Engineer: The target is an anti-sigma factor antagonist from Mycobacteriaceae: MPDESNITDEVILPPECVVEEKWIDRVVVVSAAGTVDMLTSPKLEERINAAVAQKPAALVVDLTDVEFLASAGMSVLIAAHQQTPEGVVFAVVADGPVTGRPLKLVGVADIVDVYPTLDEALAKLAA

The starting minibinder is: SNDVELTEEELELYRRHFENLIRQAKFLIDYIQNEGPDPDVLEYARKTYRRIEKVLEKAPKAFLRKYPKHVKDLKENIDILKKLIAAN

Backbone model:
């Protein structure tokens, strides 16, 4: 049986957001899963900043496994794009009604390159 | 539990969280009313509504007691959003 000590107290803890980093050659992919809102977006922002500090050729923020994206999460993407050093390519992977459509609705896709899949993002970066 | 005392910093974080969700709900209400609904926008609106319901259910009681106006504003906006979704 699972240990009750592993149960998260949802009253005072933010919704879960898992952020992972992987490298494909000189491209860093920062992947978020779960909920990206005012409570969790600082975690995503910190991981993006740490990844950029490693001086990649490109940074891809992959939102494929995000279940809910609030406007605070979209603000992190805009800030990350603006703060990305000259010479580093910045891209976002997002598709569908949870991430891709909201990013288009608010105009983020007019500022930031958004691709429907990681494969498409990586293909564009290699060209 | 949602009856725990909160620090001022935790209360401020929840206040900003509510304000962010209120802005998002208002944006979707305005978009649906002025640009018309499409399936993707309605789906995002539905997910937004369901997230807000969960946030209201799980919000710390200390926050709910201190910021009743934020709670009222969020509830009013999700009620409007629900009606728009149901109408389309």
């Amino acid at each position: 049986m699972p240990d009750e000590s592993n149960i998260t107290d949802e009253v005072i803890l933010p919704p879960e957001c898992v952020v992972e980093e992987k490298w494909i050659d000189r491209v860093v992919v920062v992947s978020a899963a779960g909920t990206v809102d005012m409570l969790t977006s600082p975690k995503l922002e910190e991981r993006i900043n740490a990844a950029v500090a490693q001086k990649p050729a490109a940074l891809v923020v992959d939102l494929t496994d995000v279940e809910f994206l609030a406007s605070a999460g979209m603000s992190v993407l805009i800030a990350a794009h603006q703060q990305t050093p000259e010479g580093v390519v910045f891209a976002v992977v997002a598709d569908g009604p949870v991430t891709g459509r909201p990013l288009k609705l608010v105009g983020v896709a007019d500022i930031v390159d958004v691709y429907p899949t990681l494969d498409e993002a990586l293909a564009k970066l290699a060209a | 539990s949602n009856d725990v005392e909160l620090t001022e910093e935790e209360l401020e974080l929840y206040r900003r969280h509510f304000e962010n969700l209120i802005r998002q709900a208002k944006f979707l209400i305005d978009y649906i009313q002025n640009e018309g609904p499409d399936p993707d926008v309605l789906e995002y609106a539905r997910k937004t509504y369901r997230r807000i319901e969960k946030v209201l259910e799980k919000a710390p009681k200390a926050f709910l007691r201190k910021y009743p106006k934020h709670v009222k504003d969020l509830k009013e906006n999700i009620d409007i959003l629900k009606k728009l979704i149901a109408a389309n």

Analyst: All structures and outcomes here are computed predictions that have not been tested experimentally.

Engineer: With the starting design as the reference, how would binding shift if the binder took on Y31T?

Analyst: It is predicted to weaken sharply. Tyr31, in binder helix 1, hydrogen-bonds to target Arg101 and rests against target Leu105. Threonine is probably too short to do either, though the variant has no reliable bound model to show this.

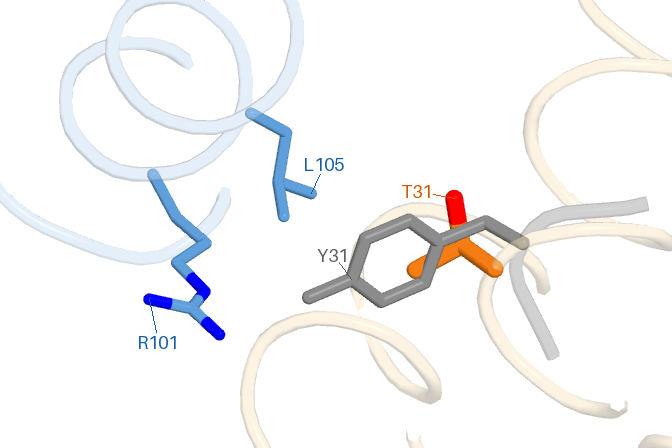
Y31T beside target Arg101 and Leu105, with the old side chain gray, the new one orange and target residues blue. Each close-up shows one of several predicted models, with close polar atoms joined by dashes; the text follows the consensus of the predictions, so the two can differ.

Engineer: Does R16V improve complementarity at the interface?

Analyst: No, predicted binding is much worse. Arg16, in binder helix 1, lies against target Met38. The variant cannot be placed with confidence, but valine plausibly lacks the reach of arginine's long hydrocarbon stem.

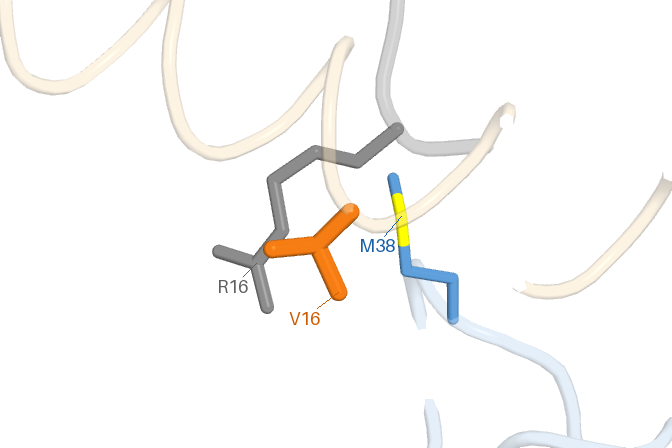
R16V beside target Met38.

Engineer: I only have budget for variants expected to improve binding. Does N20Y qualify?

Analyst: It doesn't; predicted binding falls steeply. Asn20, in binder helix 1, fits against target Met38 and Ala72 and hydrogen-bonds to target Ser71. Tyrosine may be too large for that arrangement, although how this variant would sit is uncertain.

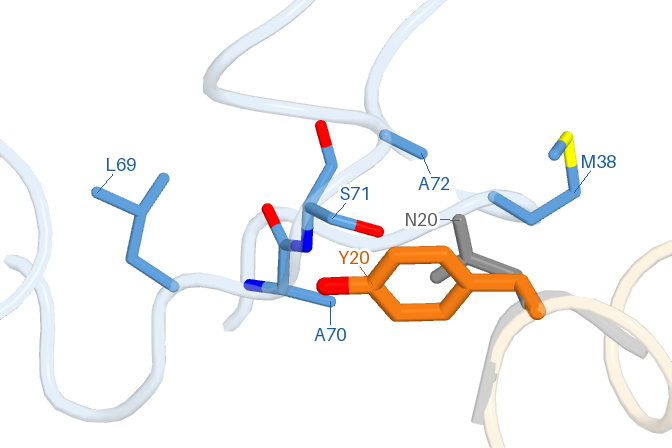
N20Y laid onto the reference pose, near target Met38, Ser71 and Ala72.

Engineer: Choose one label for E43I: beneficial, detrimental, or neutral.

Analyst: Strongly beneficial in the prediction, so this variant becomes the reference. Position 43, in binder helix 2, touches target Pro97 before and after. The likely gain comes from meeting proline's nonpolar ring with a hydrophobic side chain in place of a charged one.

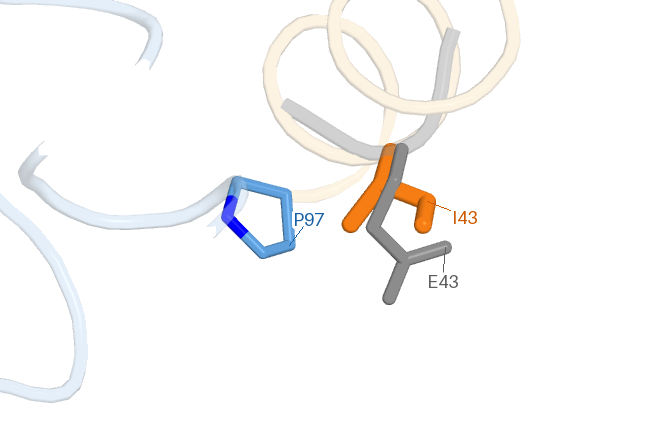
E43I beside target Pro97.

Engineer: Is R16W expected to enhance or reduce affinity?

Analyst: It is expected to reduce it greatly. The binder's new Trp16 contacts target Met38 just as arginine does, so the contacts don't explain the loss. Neither a small hydrophobic residue nor a large one replaces arginine here.

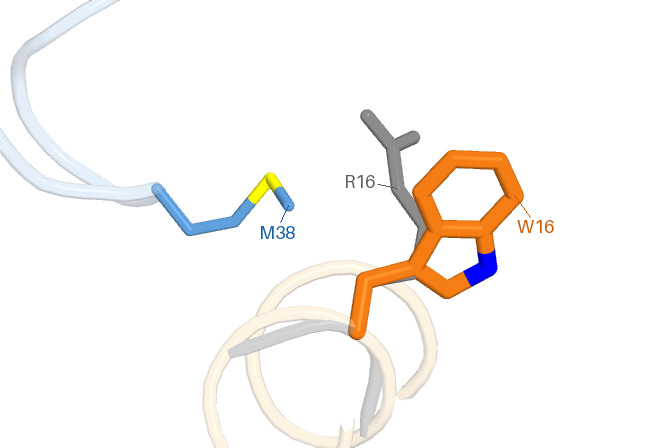
R16W near target Met38, with the old binder laid onto the new pose.

Engineer: What is the net effect of L13I?

Analyst: A net loss in predicted binding. Leu13, in binder helix 1, sits against target Leu39, whereas isoleucine only grazes target Met38 and Leu39. The two side chains are the same size, which suggests that the branch position matters.

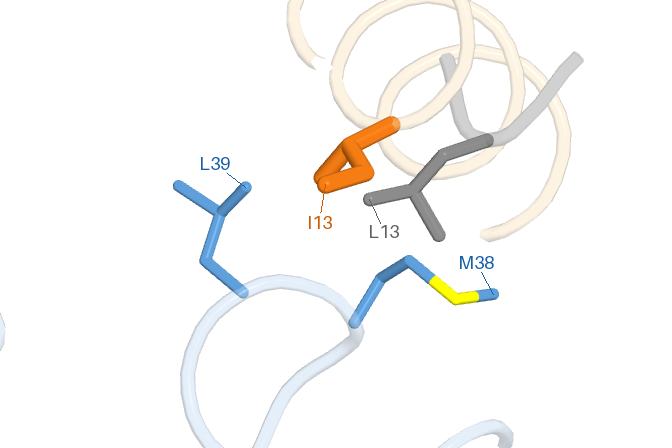
L13I beside target Met38 and Leu39.

Engineer: How would binding shift with K58E?

Analyst: It is predicted to strengthen, and the edit joins E43I in the reference. Lys58, in binder helix 2, only brushes target Leu13, and glutamate makes no lasting contact. Elsewhere, binder Tyr14 now meets target Leu39, so the charge reversal may help indirectly.

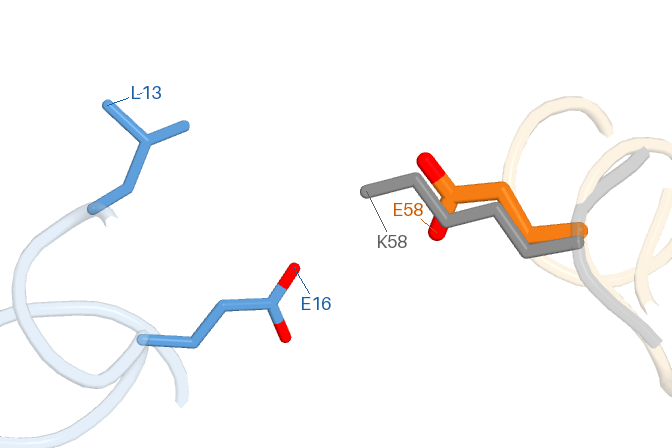
K58E with target Leu13 and Glu16.

Engineer: Does I43W improve the fit to the target?

Analyst: No, modelled binding worsens greatly. Tryptophan keeps isoleucine's contact with target Pro97 and adds target Val98. However, binder Tyr31 loses its hydrogen bond to target Arg101, and binder Asp40 comes off target Pro97. The bulky ring seems to gain its contact at its neighbours' expense.

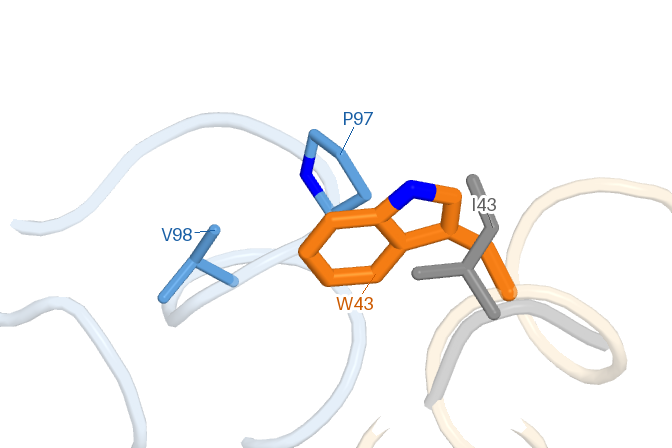
I43W beside target Pro97 and Val98.

Engineer: Does K47W earn a place in my budget?

Analyst: It doesn't; computed binding drops sharply. In the reference, Lys47 of binder helix 2 lies against target Phe68. Tryptophan only skims target Glu67, Phe68 and Val98, perhaps because a rigid ring cannot follow this surface as a flexible chain can.

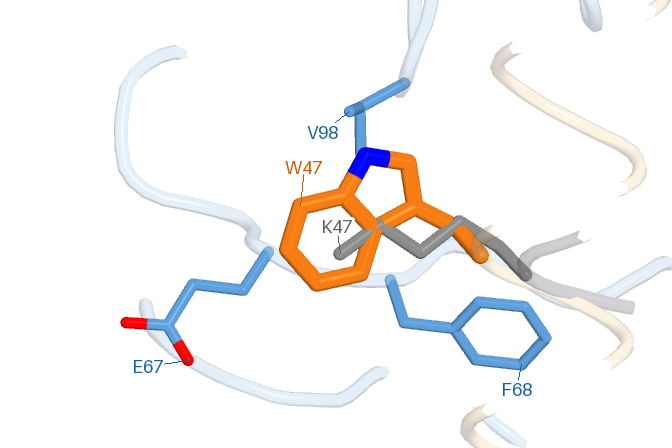
K47W beside target Glu67, Phe68 and Val98.

Engineer: Is K82I beneficial, detrimental, or neutral?

Analyst: Neutral in the prediction, so the reference stays. Position 82 is in binder helix 4, where neither lysine nor isoleucine keeps contact with the target.

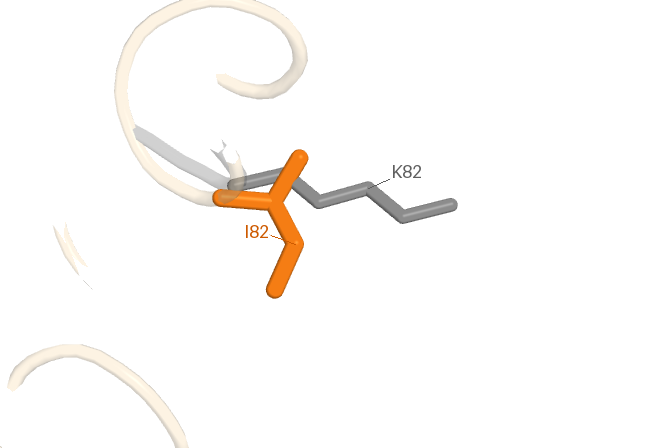
K82I, with no target residue close enough to draw.

Engineer: Should I expect N20V to raise or lower affinity?

Analyst: Expect it to fall a long way. In the current reference, binder Asn20 hydrogen-bonds to both target Ser71 and the backbone of target Ala72. Valine's side chain can form neither bond, and it hardly reaches those residues or target Met38.

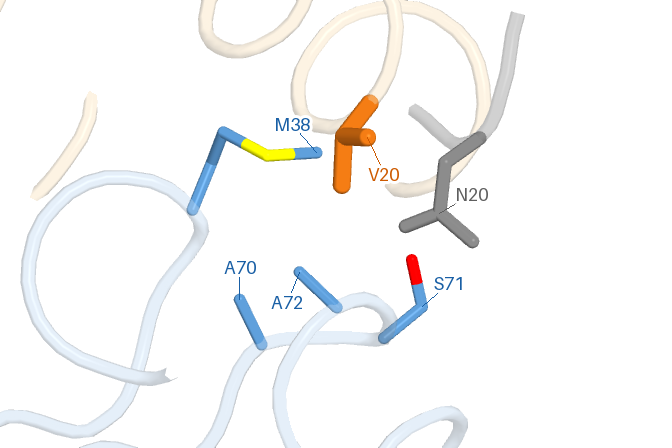
N20V beside target Met38, Ser71 and Ala72.

Engineer: And what is the net effect of N20F?

Analyst: A large loss in predicted binding. Phenylalanine does press against target Met38, Ser71 and Ala72, but without asparagine's hydrogen bonds. Binder Leu13 gains contact with target Met38, while binder Arg51 loses its packing against target Thr35. Taken with tyrosine and valine, this suggests that the site needs a compact polar side chain.

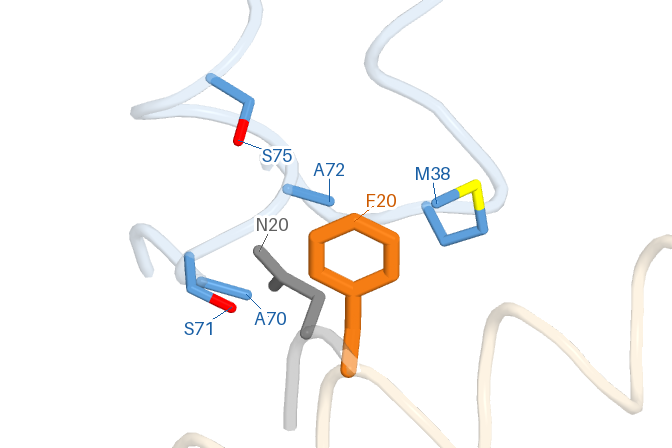
N20F beside target Met38, Ser71 and Ala72.

Engineer: How would binding respond to Q24D?

Analyst: It is predicted to strengthen, and this variant becomes the reference. Gln24, in binder helix 1, touches target Ala70 and hydrogen-bonds to the backbone of target Ser71. Aspartate settles against that serine and bonds to both its backbone and its hydroxyl. This double grip apparently outweighs the loss of binder Asn20's bond to the backbone of target Ala72.

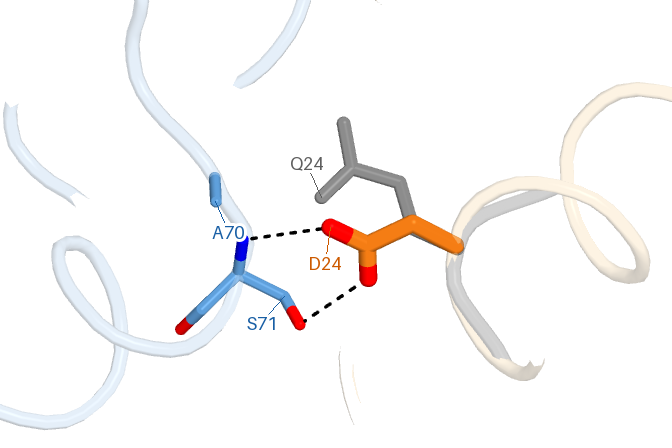
Q24D near target Ala70 and Ser71, with the old binder laid onto the new pose.

Engineer: Does H17V improve complementarity?

Analyst: No, predicted binding worsens. His17, in binder helix 1, spans target Asp37, Met38 and Leu39, while valine reaches only the last two. Binder Tyr14, Asn20 and Asp24 also lose packing against target Leu39, Ala72 and Ser71, respectively. A new salt bridge from binder Arg51 to target Asp37 seems insufficient to compensate.

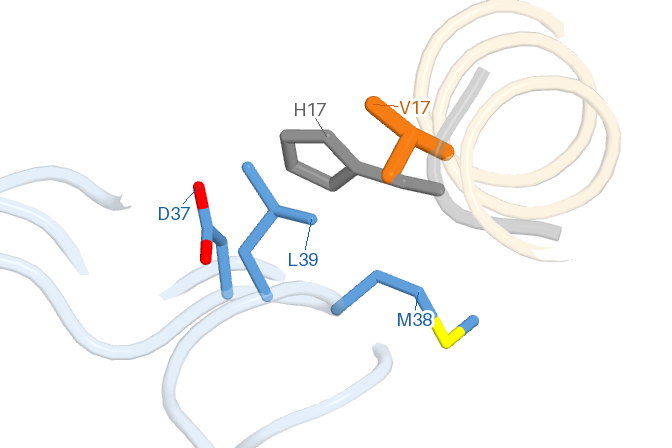
H17V beside target Asp37, Met38 and Leu39.

Engineer: Does K61N qualify for the budget?

Analyst: It doesn't; predicted binding is essentially flat. Neither side chain at this position in binder helix 3 engages the target steadily, and the reference keeps its lysine.

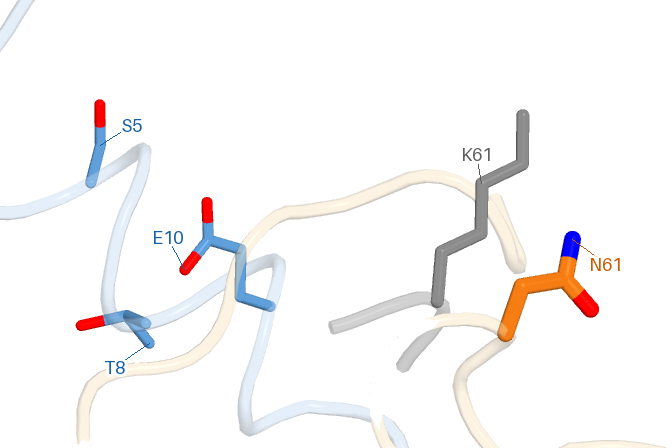
K61N with target Ser5, Thr8 and Glu10.

Engineer: Which label fits Y44I: beneficial, detrimental, or neutral?

Analyst: Detrimental, as modelled. Tyr44, in binder helix 2, contacts target Phe68 and Pro102 and hydrogen-bonds to the backbone of target Leu69. Isoleucine touches target Arg101 and Pro102 but has no hydroxyl for that bond. The binder shifts, its Val41 leaving target Arg101 and Leu105, and its Thr48 leaving target Phe68. New contacts, including a salt bridge from binder Asp40 to target Arg101, apparently do not make up the difference.

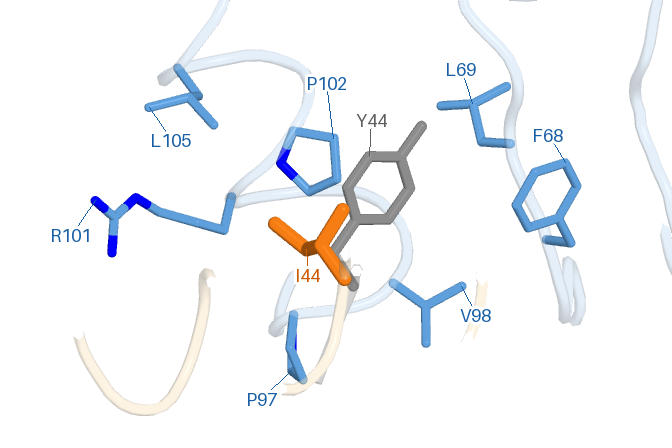
Y44I among target Phe68, Leu69, Arg101 and Pro102.

Engineer: Is N2R expected to be affinity-enhancing or affinity-reducing?

Analyst: It is expected to be neither, so it is not kept. Asn2, in the binder's opening loop, has no stable contact, and arginine only brushes target Glu10. The binder's own Glu10 gains contact with target Ile12 while its Tyr14 leaves target Leu39, changes that may cancel.

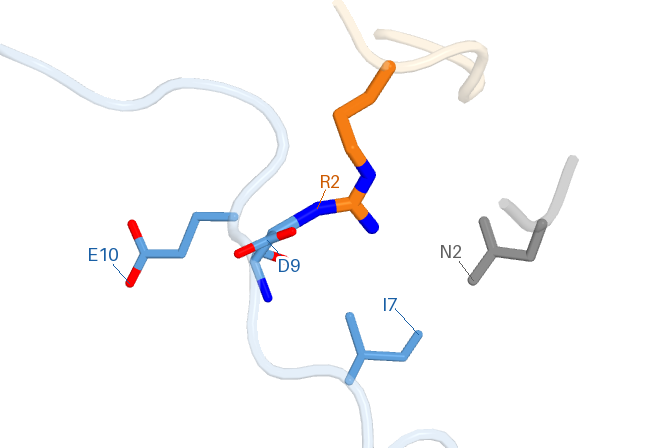
N2R near target Ile7, Asp9 and Glu10, with the old binder laid onto the new pose.

Engineer: What is the net effect of giving the reference R15K?

Analyst: No appreciable effect is predicted, and the reference stands. The edit preserves a positive charge in binder helix 1, and neither residue holds a contact with the target.

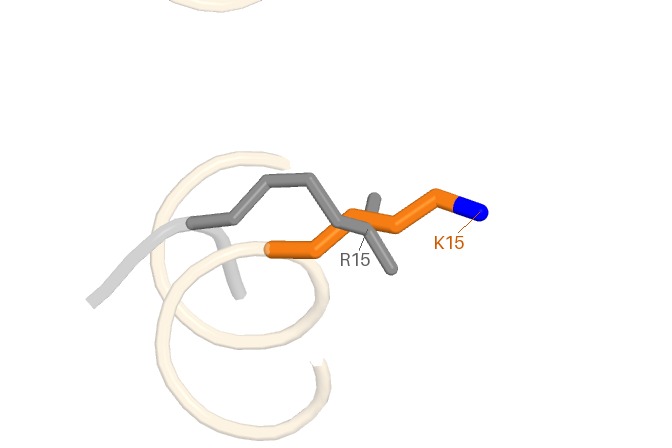
R15K, with no target residue close enough to draw.

Engineer: Which design ranks best overall?

Analyst: The one carrying Q24D, E43I and K58E, which has a confidently modelled interface and is predicted to bind far better than the start: SNDVELTEEELELYRRHFENLIRDAKFLIDYIQNEGPDPDVLIYARKTYRRIEKVLEEAPKAFLRKYPKHVKDLKENIDILKKLIAAN

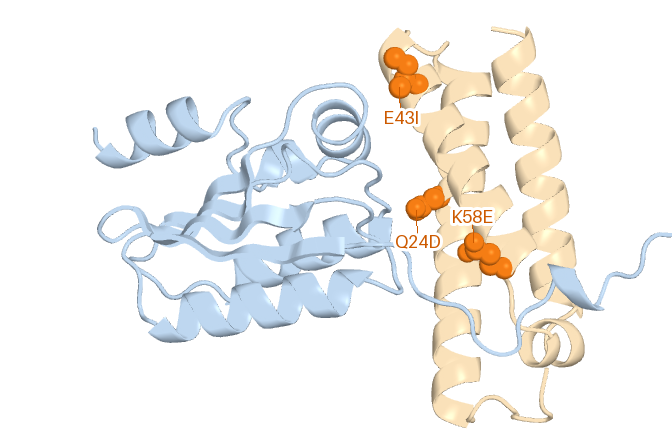
The final complex, with the target pale blue, the binder pale orange and the side chains changed by Q24D, E43I and K58E as orange spheres.

Engineer: What does this target want from a binder?

Analyst: The predictions favor an interface carried by two binder helices. On helix 1, Leu13, Arg16 and His17 cover the target's Met38 and Leu39, where shape and reach seem to count for more than hydrophobicity alone. Target Ser71 is best met by short hydrogen-bonding side chains, the binder's Asn20 and Asp24. Binder Tyr31 supplies a ring for target Leu105 and a hydroxyl for target Arg101.

On binder helix 2, they favor a medium-sized hydrophobic Ile43 against target Pro97, a Tyr44 that both packs and hydrogen-bonds, and flexible lysine over tryptophan at 47. Glutamate is preferred to lysine at binder position 58, though it makes no steady contact. The edits at binder positions 2, 15, 61 and 82 make little difference.

The predictions argue against tryptophan at binder positions 16, 43 and 47, against aromatic rings at 20, and against the beta-branched replacements at 13, 16, 17, 20, 31 and 44.